The starting design was a 65-residue minibinder modelled against an S9 family peptidase from Xanthomonadaceae, possibly a single domain of that protein.

Target sequence: QDAGHRQWDQGIQNDILEATHWAISSGYVDRNRICIYGGSFGGYSALMAPIREPGLFKCAFGYVGVYDVDMLFKKGDIPQRDSGLRYLRRTHGTERADWNRASPALRAAEVKIPVYLAAGARDVRAVPEQTELMNKALIAAGNKPEGMIIQSGEMHGFYGEEARVNLYTEMLKFFDRHIGAGGSTPARN

Starting binder: MKIKDFRYSENVVVLIFEDDDGRKVLLVIPVPGMTDEEIKEEAKELIKYISGGKVNVDDVEFEKR

Backbone model:
């Protein structure tokens, strides 16, 4: 039961970085062709990992993510219930400094790589305001995301066929630009 | 694109692909709170789109790290 306490800030990020370094050390990957992508808590992690280890990832895609801890206490379905508020306090603590350290939206200046964001317009778990705030913070830091999808009619995860096709189409274009063959057109001597 | 390796743990998936020029590409996918079944379905969907349908997802071995 204690395993969830502060996991967003520490243990999960350690696992992600360890797995990435394992892949590099195996000799199977080009260290210059690594992107990170996740949904929900994974979306949070996709934006935090580049802050934890700058230079490791070449791009990040955040899908229905959470980026501001303060907003979790104020918006969406979690804080509407006492059990939800207890969960948030166990997970993130009650100190402003801890919340801010765990909020990539407040640390956008530390995100130096290309970003793409997607959210459902009717998402009540990870409200689209989370994604809009992350986008605004990145713009203010001089790192405008290459795109932001706020998908009409979708909630926490895209279920419509057209919405899913568009999501993956844009996601694959984004990955291809930064770690694919299409994005690797260096100047020739 | 060819899938060269798929590994996962409780919190993270690593997908390694080889492009047509032999370059190794890595996608790191945080999956905290997802079940093994959810992880496999997410991976199959990504593999299908990344490969343009050239990889039979039923042939992919999902190896736990």
């Amino acid at each position: 039961q204690d395993a969830g306490h502060r996991q967003w800030d520490q243990g999960i990020q350690n696992d992600i970085l360890e797995a990435t370094h394992w892949a590099i050390s195996s000799g199977y990957v080009d260290r210059n062709r690594i992107c990170i992508y996740g949904g929900s808590f994974g979306g949070y992690s996709a934006l935090m990992a580049p802050i934890r280890e700058p230079g490791l990832f070449k791009c990040a895609f955040g899908y229905v993510g959470v980026y501001d801890v303060d907003m979790l206490f104020k918006k969406g379905d979690i804080p509407q219930r006492d059990s939800g508020l207890r969960y948030l306090r166990r997970t993130h603590g009650t100190e402003r400094a801890d919340w801010n350290r765990a909020s990539p939206a407040l640390r956008a200046a530390e995100v130096k790589i290309p970003v793409y964001l997607a959210a459902g317009a009717r998402d009540v778990r990870a409200v689209p305001e989370q994604t809009e705030l992350m986008n605004k913070a990145l713009i203010a830091a001089g790192n405008k995301p290459e795109g932001m999808i706020i998908q009409s009619g979708e909630m926490h995860g895209f279920y419509g066929e057209e919405a899913r096709v568009n999501l993956y189409t844009e996601m694959l274009k984004f990955f291809d630009r930064h770690i694919g063959a299409g994005g690797s057109t260096p100047a020739r001597n | 694109m060819k899938i060269k390796d798929f590994r996962y743990s409780e919190n993270v998936v690593v997908l390694i692909f080889e492009d047509d020029d032999g370059r190794k590409v890595l996608l790191v996918i945080p999956v905290p709170g997802m079940t093994d079944e959810e992880i496999k379905e997410e991976a199959k969907e990504l593999i299908k789109y990344i490969s343009g349908g050239k990889v039979n997802v039923d042939d992919v071995e999902f190896e736990k790290r």

The binder's third strand paired with a target strand, with binder Leu26 and Val28 making backbone hydrogen bonds to target Arg33, Cys35 and Tyr37. On one side, its first two strands met the target helix bearing Ala19 and Trp22. On the other, its helix lay against target Tyr168 and Leu172.

All structures and binding outcomes here are computational predictions, and none comes from an assay. Each variant was compared with the parent sequence, the best design up to that point, and mutations always refer to the binder.

## Variant 1: positions 23, 32 and 46

The mutations p.Arg23Tyr and p.Pro32Ile changed two loops, and p.Leu46Glu changed the helix. The arginine had sat near the like-charged target Arg33, the proline against target Ile12, Phe41 and Gly42, and the leucine against target Tyr168.

The variant underperformed in silico. The pose shifted: the tyrosine reached target Phe175 and Ile179, and the glutamate hydrogen-bonded to target Tyr37 and Tyr168, but the isoleucine found no steady partner. Lost nonpolar packing may have outweighed the gains.

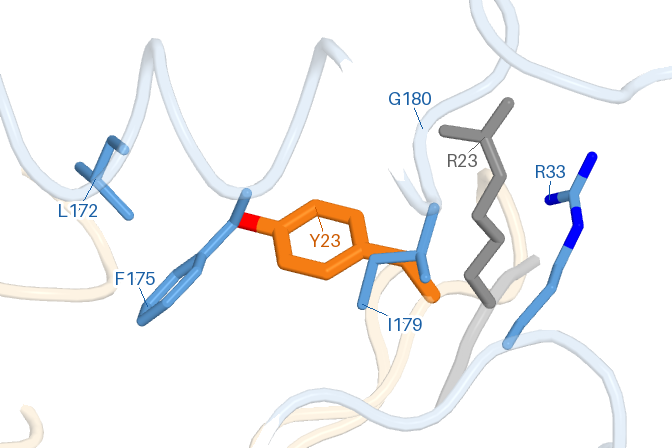
p.Arg23Tyr near target Arg33, Phe175 and Ile179, with the old binder laid onto the new pose (old side chain gray, new orange, target blue). These views use one predicted model apiece and draw its polar contacts as dashes; the description keeps to bonds found in a majority of the models.

## Variant 2: positions 19, 25 and 65

Here p.Val25Lys replaced a third-strand valine resting on target Arg33 and Ile179. In the loops, p.Asp19Asn altered a residue grazing target Arg33 and Ala181, and p.Arg65Lys one with no steady contact.

The combination was predicted to bind better and became the parent sequence. Binder Lys25 kept the valine's partners and added target Gly180, while the other two made only glancing contacts. Lysine's longer reach may have helped, though its effect was not isolated.

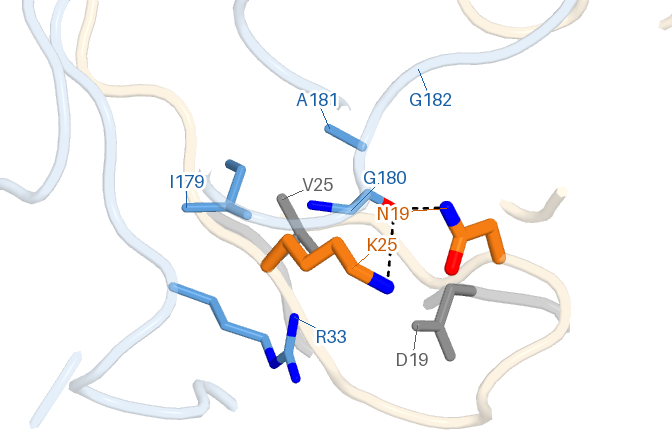
p.Val25Lys and p.Asp19Asn beside target Arg33, Ile179, Gly180 and Ala181.

## Variant 3: positions 19, 28 and 49

This variant combined p.Asn19Gln, p.Val28Ser and p.Tyr49Phe. The asparagine had brushed target Gly180 and Ala181, the strand valine had nestled among target Thr20, Ile36 and Phe57, and the helix tyrosine had met target Val165 and Tyr168.

It was predicted to bind worse. The glutamine lost contact and the phenylalanine kept both partners. The serine preserved strand pairing but packed only against target Ile36, suggesting an underfilled hydrophobic pocket.

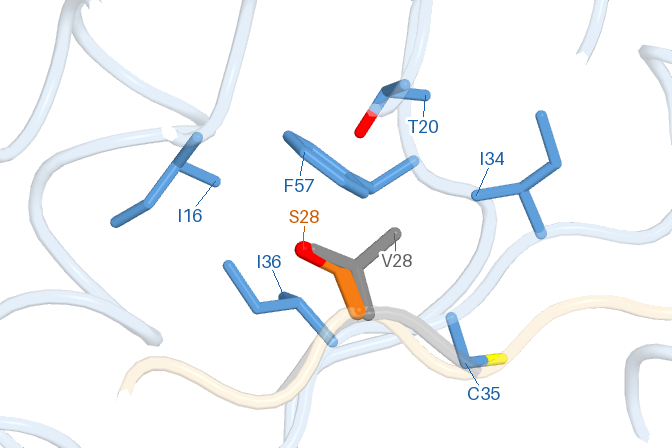
p.Val28Ser among target Thr20, Ile36 and Phe57.

## Variant 4: position 17

On its own, p.Phe17His replaced a second-strand residue that only skimmed target Ile179. The mutation was predicted to be deleterious. Histidine made no steady target contact, but so small a loss hardly explains the result.

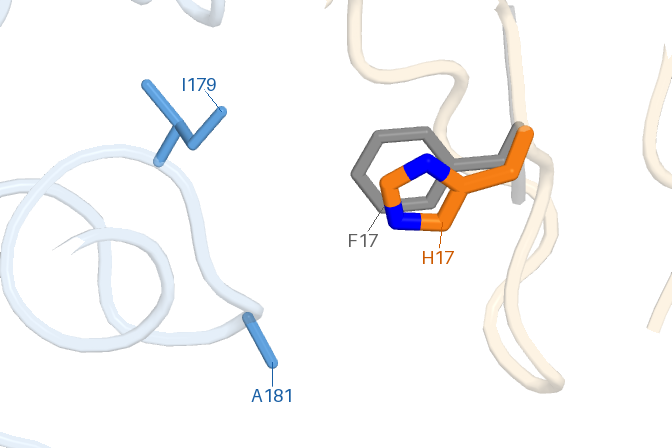
p.Phe17His near target Ile179 and Ala181.

## Variant 5: positions 43 and 64

Neither p.Ala43Leu, in the helix, nor p.Lys64Val, near the C-terminus, replaced a residue in steady contact with the target.

The pair outperformed the parent sequence in silico and was carried forward. Both sites remained off the interface, but binder Phe6 gained contacts with target Trp22 and Tyr28, and binder Tyr8 with target Glu18, while some others were lost. Any benefit was probably indirect, perhaps through the binder's own packing.

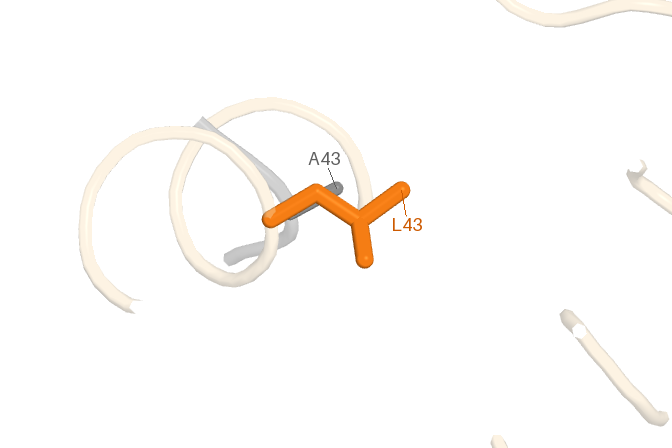
p.Ala43Leu, with no target residue close enough to draw.

## Variant 6: positions 28 and 49

The mutation p.Val28Ile enlarged the strand residue facing target Thr20, Ile36 and Phe57, and p.Tyr49Phe removed a hydroxyl from the ring beside target Tyr168.

Together they were predicted to be deleterious. The isoleucine added target Ala19 and the phenylalanine target Val165, but binder Glu45 lost its salt bridge to target Arg164. The extra bulk may have disturbed the fit.

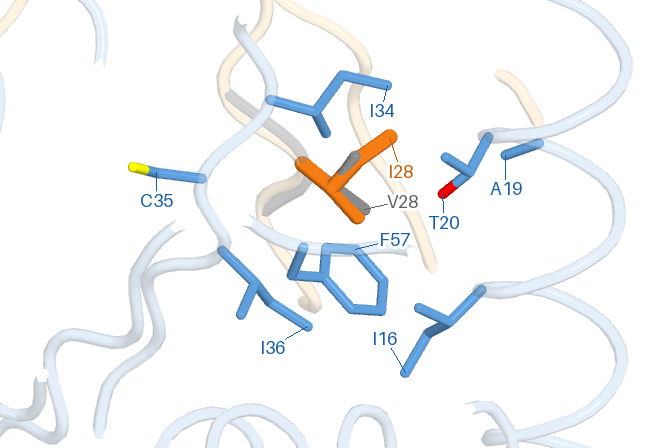
p.Val28Ile among target Ala19, Thr20, Ile36 and Phe57.

## Variant 7: positions 8, 17 and 32

In the first strand, p.Tyr8Arg replaced a ring lying on target Glu18, Ala19 and Trp22. It came with p.Phe17Leu, beside target Ala181, and p.Pro32Gln, beside target Ile12, Phe41 and Gly42.

This set underperformed in silico. The glutamine hydrogen-bonded to target Ser45 and the backbone of target Phe41, but the arginine and leucine had no steady partners, and binder Phe6 lost its packing. The new bonds probably could not repay the lost aromatic contacts.

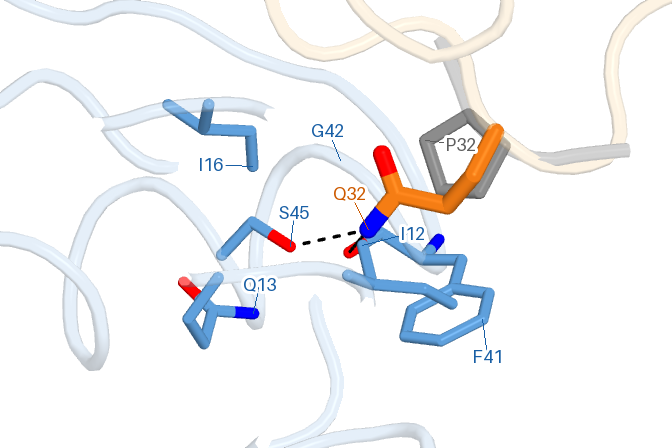
p.Pro32Gln near target Ile12, Phe41 and Ser45.

## Variant 8: position 16

The single mutation p.Ile16Ala shortened a second-strand side chain that leaned on target Tyr28.

It was predicted to be beneficial and joined the parent sequence. Alanine scarcely reached that ring, yet binder Asn19, Lys48 and Tyr49 gained contacts with Ala181, Pro186 and Ser184, respectively, in the target's C-terminal tail. A smaller side chain may have let the binder settle more favorably.

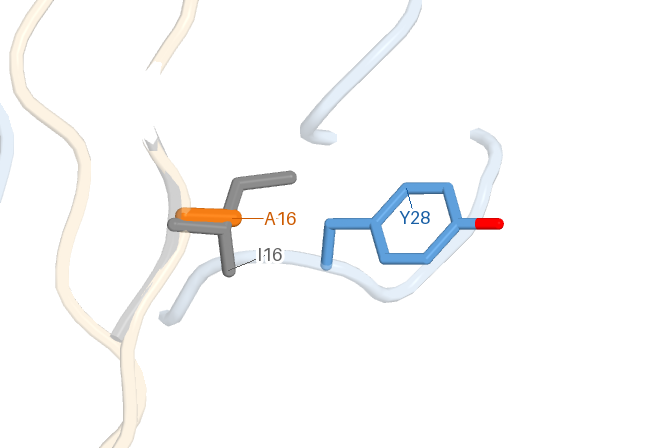
p.Ile16Ala beside target Tyr28.

## Variant 9: positions 8, 21 and 46

Next came p.Tyr8Leu, p.Asp21Asn and p.Leu46Val. The tyrosine had covered target Glu18, Ala19 and Trp22, the loop aspartate had grazed target Gly180, and the helix leucine had pressed against target Tyr37 and Tyr168.

The variant was predicted to bind far worse. Binder Leu8 missed target Glu18, the valine hardly reached either ring, and the asparagine had no steady contact. Binder Asn19 also lost its hydrogen bonds to the tail. Shrinking side chains on both flanks plausibly loosened the interface.

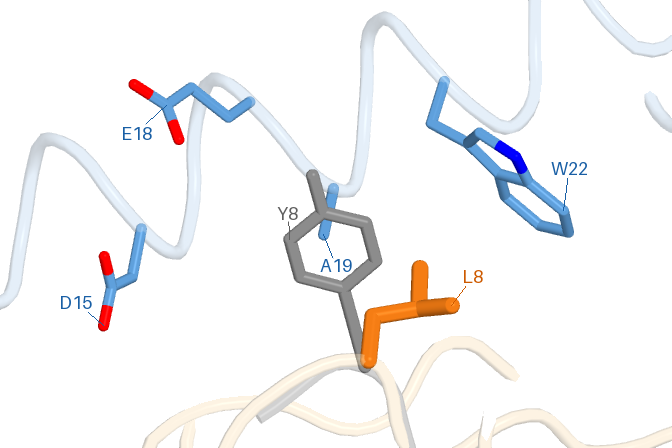
p.Tyr8Leu against target Glu18, Ala19 and Trp22.

## Variant 10: positions 11, 30 and 48

Three phenylalanines arrived through p.Asn11Phe, p.Pro30Phe and p.Lys48Phe. The loop asparagine had hydrogen-bonded to target Asp15, the strand proline had fitted among target Ile16, Ile36, Gly42 and Ser45, and the helix lysine had touched target Pro186.

The variant underperformed by a wide margin in silico. It could not be placed reliably on the target, so its contacts are unknown. Crowding at the proline's site is one possible cause.

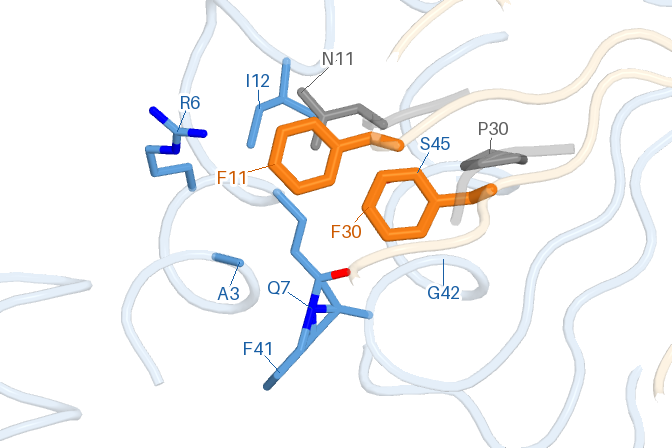
p.Pro30Phe and p.Asn11Phe with target Ile12, Phe41, Gly42 and Ser45.

## Variant 11: position 52

With p.Gly52Phe, a ring replaced a loop glycine just within reach of target Ser184 and Pro186. The design was predicted to bind worse. The ring found no steady partner, and binder Asn19 lost its bond to target Ala181. The loop may need glycine's backbone freedom.

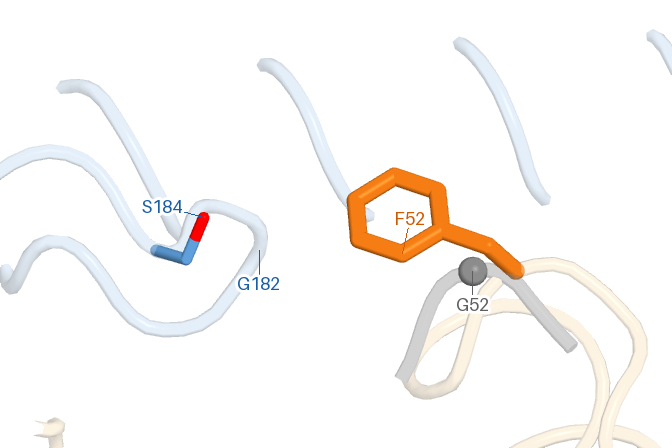
p.Gly52Phe near target Gly182 and Ser184.

## Variant 12: positions 25 and 28

Both p.Lys25Glu and p.Val28Ser fell in the third strand. The lysine had contacted target Arg33 and Ile179 and hydrogen-bonded to target Gly180, while the valine had met target Thr20, Ile36 and Phe57.

The pair was predicted to be deleterious. The glutamate lost target Gly180, and the serine hydrogen-bonded to target Thr20 but lost target Phe57. As in variant 3, serine seemed a poor substitute for nonpolar bulk, though a looser hold on the tail may also have mattered.

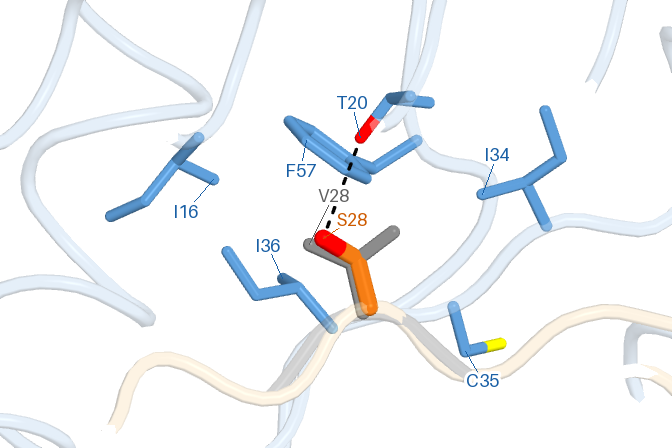
p.Val28Ser beside target Thr20, Ile36 and Phe57.

## Variant 13: positions 24 and 50

The mutation p.Lys24Met changed a loop residue running along target Gly27 to Asp30, and p.Ile50Asn changed a helix residue touching target Leu172.

Predicted binding was far worse. Methionine stayed against the target loop but lost the hydrogen bond to target Gly27, and asparagine remained beside the target leucine. Either the missing amine or a polar amide at a greasy contact could be responsible.

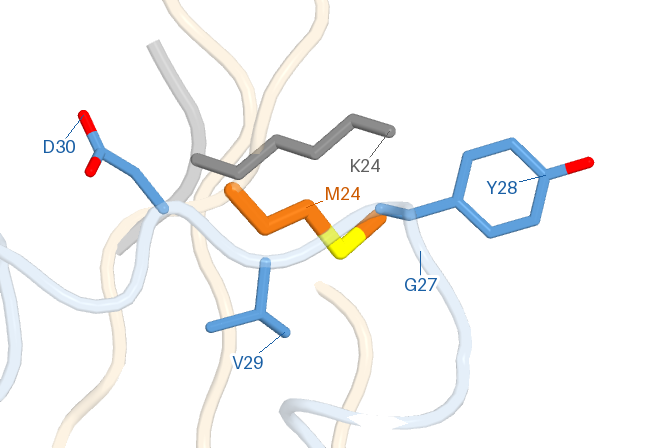
p.Lys24Met along target Gly27, Tyr28, Val29 and Asp30.

## Variant 14: positions 6 and 28

Here p.Phe6Pro removed a first-strand ring from target Trp22 and Tyr28, while p.Val28Ile revisited the pocket of target Thr20, Ile36 and Phe57.

The variant underperformed heavily in silico. Isoleucine retained the valine's contacts, whereas proline held none. Lacking a backbone NH, proline may also have distorted the strand, since binder Tyr8 and Ser9 lost contacts too.

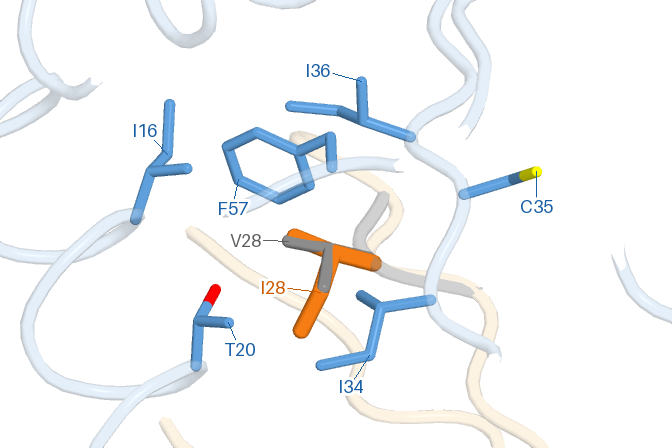
p.Val28Ile with target Thr20, Ile36 and Phe57.

## Variant 15: position 32

Alone, p.Pro32Met replaced the loop proline lying against target Ile12, Phe41 and Gly42. It was predicted to be neutral and was not kept. Methionine retained the first two partners, which suggests that the proline ring itself was dispensable.

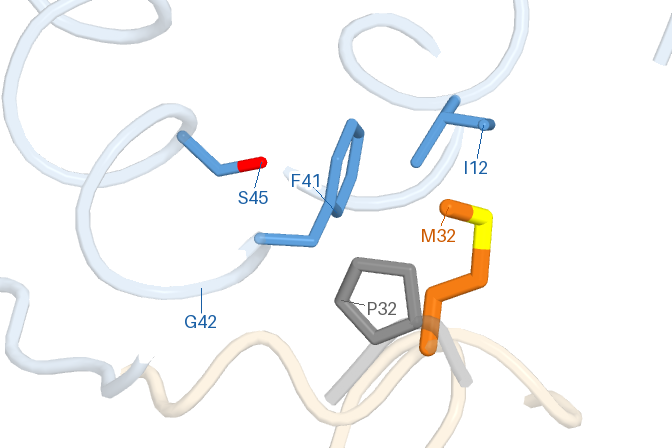
p.Pro32Met near target Ile12, Phe41 and Gly42.

## Variant 16: positions 17, 30 and 42

This variant joined p.Phe17Trp, p.Pro30Trp and p.Glu42Met. The phenylalanine had touched target Ala181, the proline had sat among target Ile16, Ile36, Gly42 and Ser45, and the helix glutamate had hydrogen-bonded to target Tyr37 and Tyr168.

The set was predicted to be strongly deleterious. Binder Trp17 gained a hydrogen bond to target Ala181, but binder Trp30 lost target Ile16 and Ile36, and methionine lost both tyrosine bonds. An oversized ring and the missing carboxylate may both have contributed.

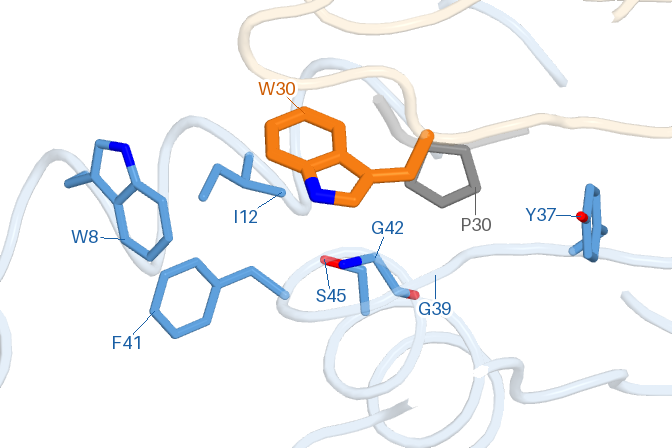
p.Pro30Trp among target Ile12, Tyr37, Gly42 and Ser45.

## Variant 17: positions 6, 26 and 42

The mutations were p.Phe6Leu, p.Leu26Glu and p.Glu42Ala. The phenylalanine had spanned target Trp22 and Tyr28, the strand leucine had lain against target Ala23, Val29 and Ile34, and the glutamate had bridged target Tyr37 and Tyr168.

The variant was predicted to bind much worse. Binder Leu6 kept only target Tyr28, and alanine reached neither of the glutamate's partners. Binder Glu26 preserved strand pairing and hydrogen-bonded to target Asp30, but its charge was probably costly among nonpolar neighbors.

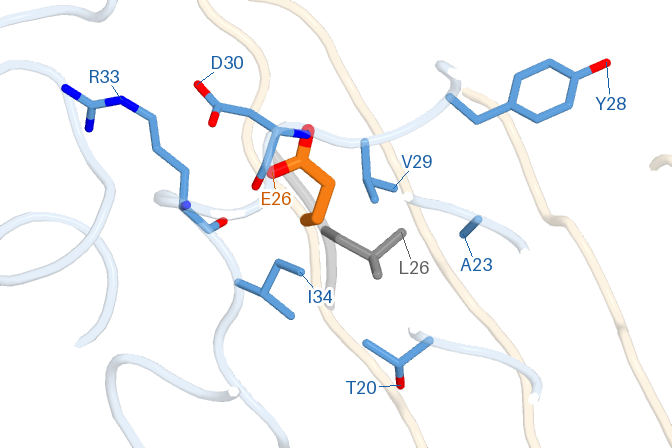
p.Leu26Glu among target Ala23, Val29, Asp30 and Ile34.

## What the predictions favor

The best design was variant 8, carrying p.Ile16Ala, p.Asp19Asn, p.Val25Lys, p.Ala43Leu, p.Lys64Val and p.Arg65Lys. It was predicted to bind far better than the start, with a confidently modelled interface.

Final binder: MKIKDFRYSENVVVLAFENDDGRKKLLVIPVPGMTDEEIKEELKELIKYISGGKVNVDDVEFEVK

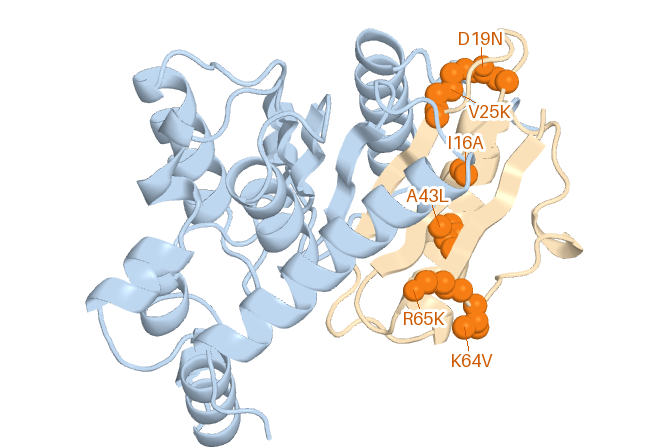
The final complex, with the target pale blue, the binder pale orange and side chains that differ from the start as orange spheres.

Most mutations came in groups, so preferences at single positions are largely inferences. The predictions favored a binder strand paired along target Arg33 to Tyr37, with nonpolar side chains of fitting size: binder Leu26, Val28 and Pro30. On one flank, they favored aromatic binder Phe6 and Tyr8 around target Trp22. On the other, they favored hydrophobic binder Leu46 and Ile50, with binder Glu42 hydrogen-bonding to target Tyr37 and Tyr168.

At the edges, binder Asn19, Lys24 and Lys25 supplied hydrogen bonds to the target backbone. Single mutations in the binder supported alanine over isoleucine at 16, phenylalanine over histidine at 17 and glycine over phenylalanine at 52, while position 32 tolerated methionine.

The predictions disfavored variants with polar side chains at binder positions 26, 28 or 50, extra bulk at 28, large rings at 30, or loss of the aromatics at 6 and 8 or the carboxylate at 42.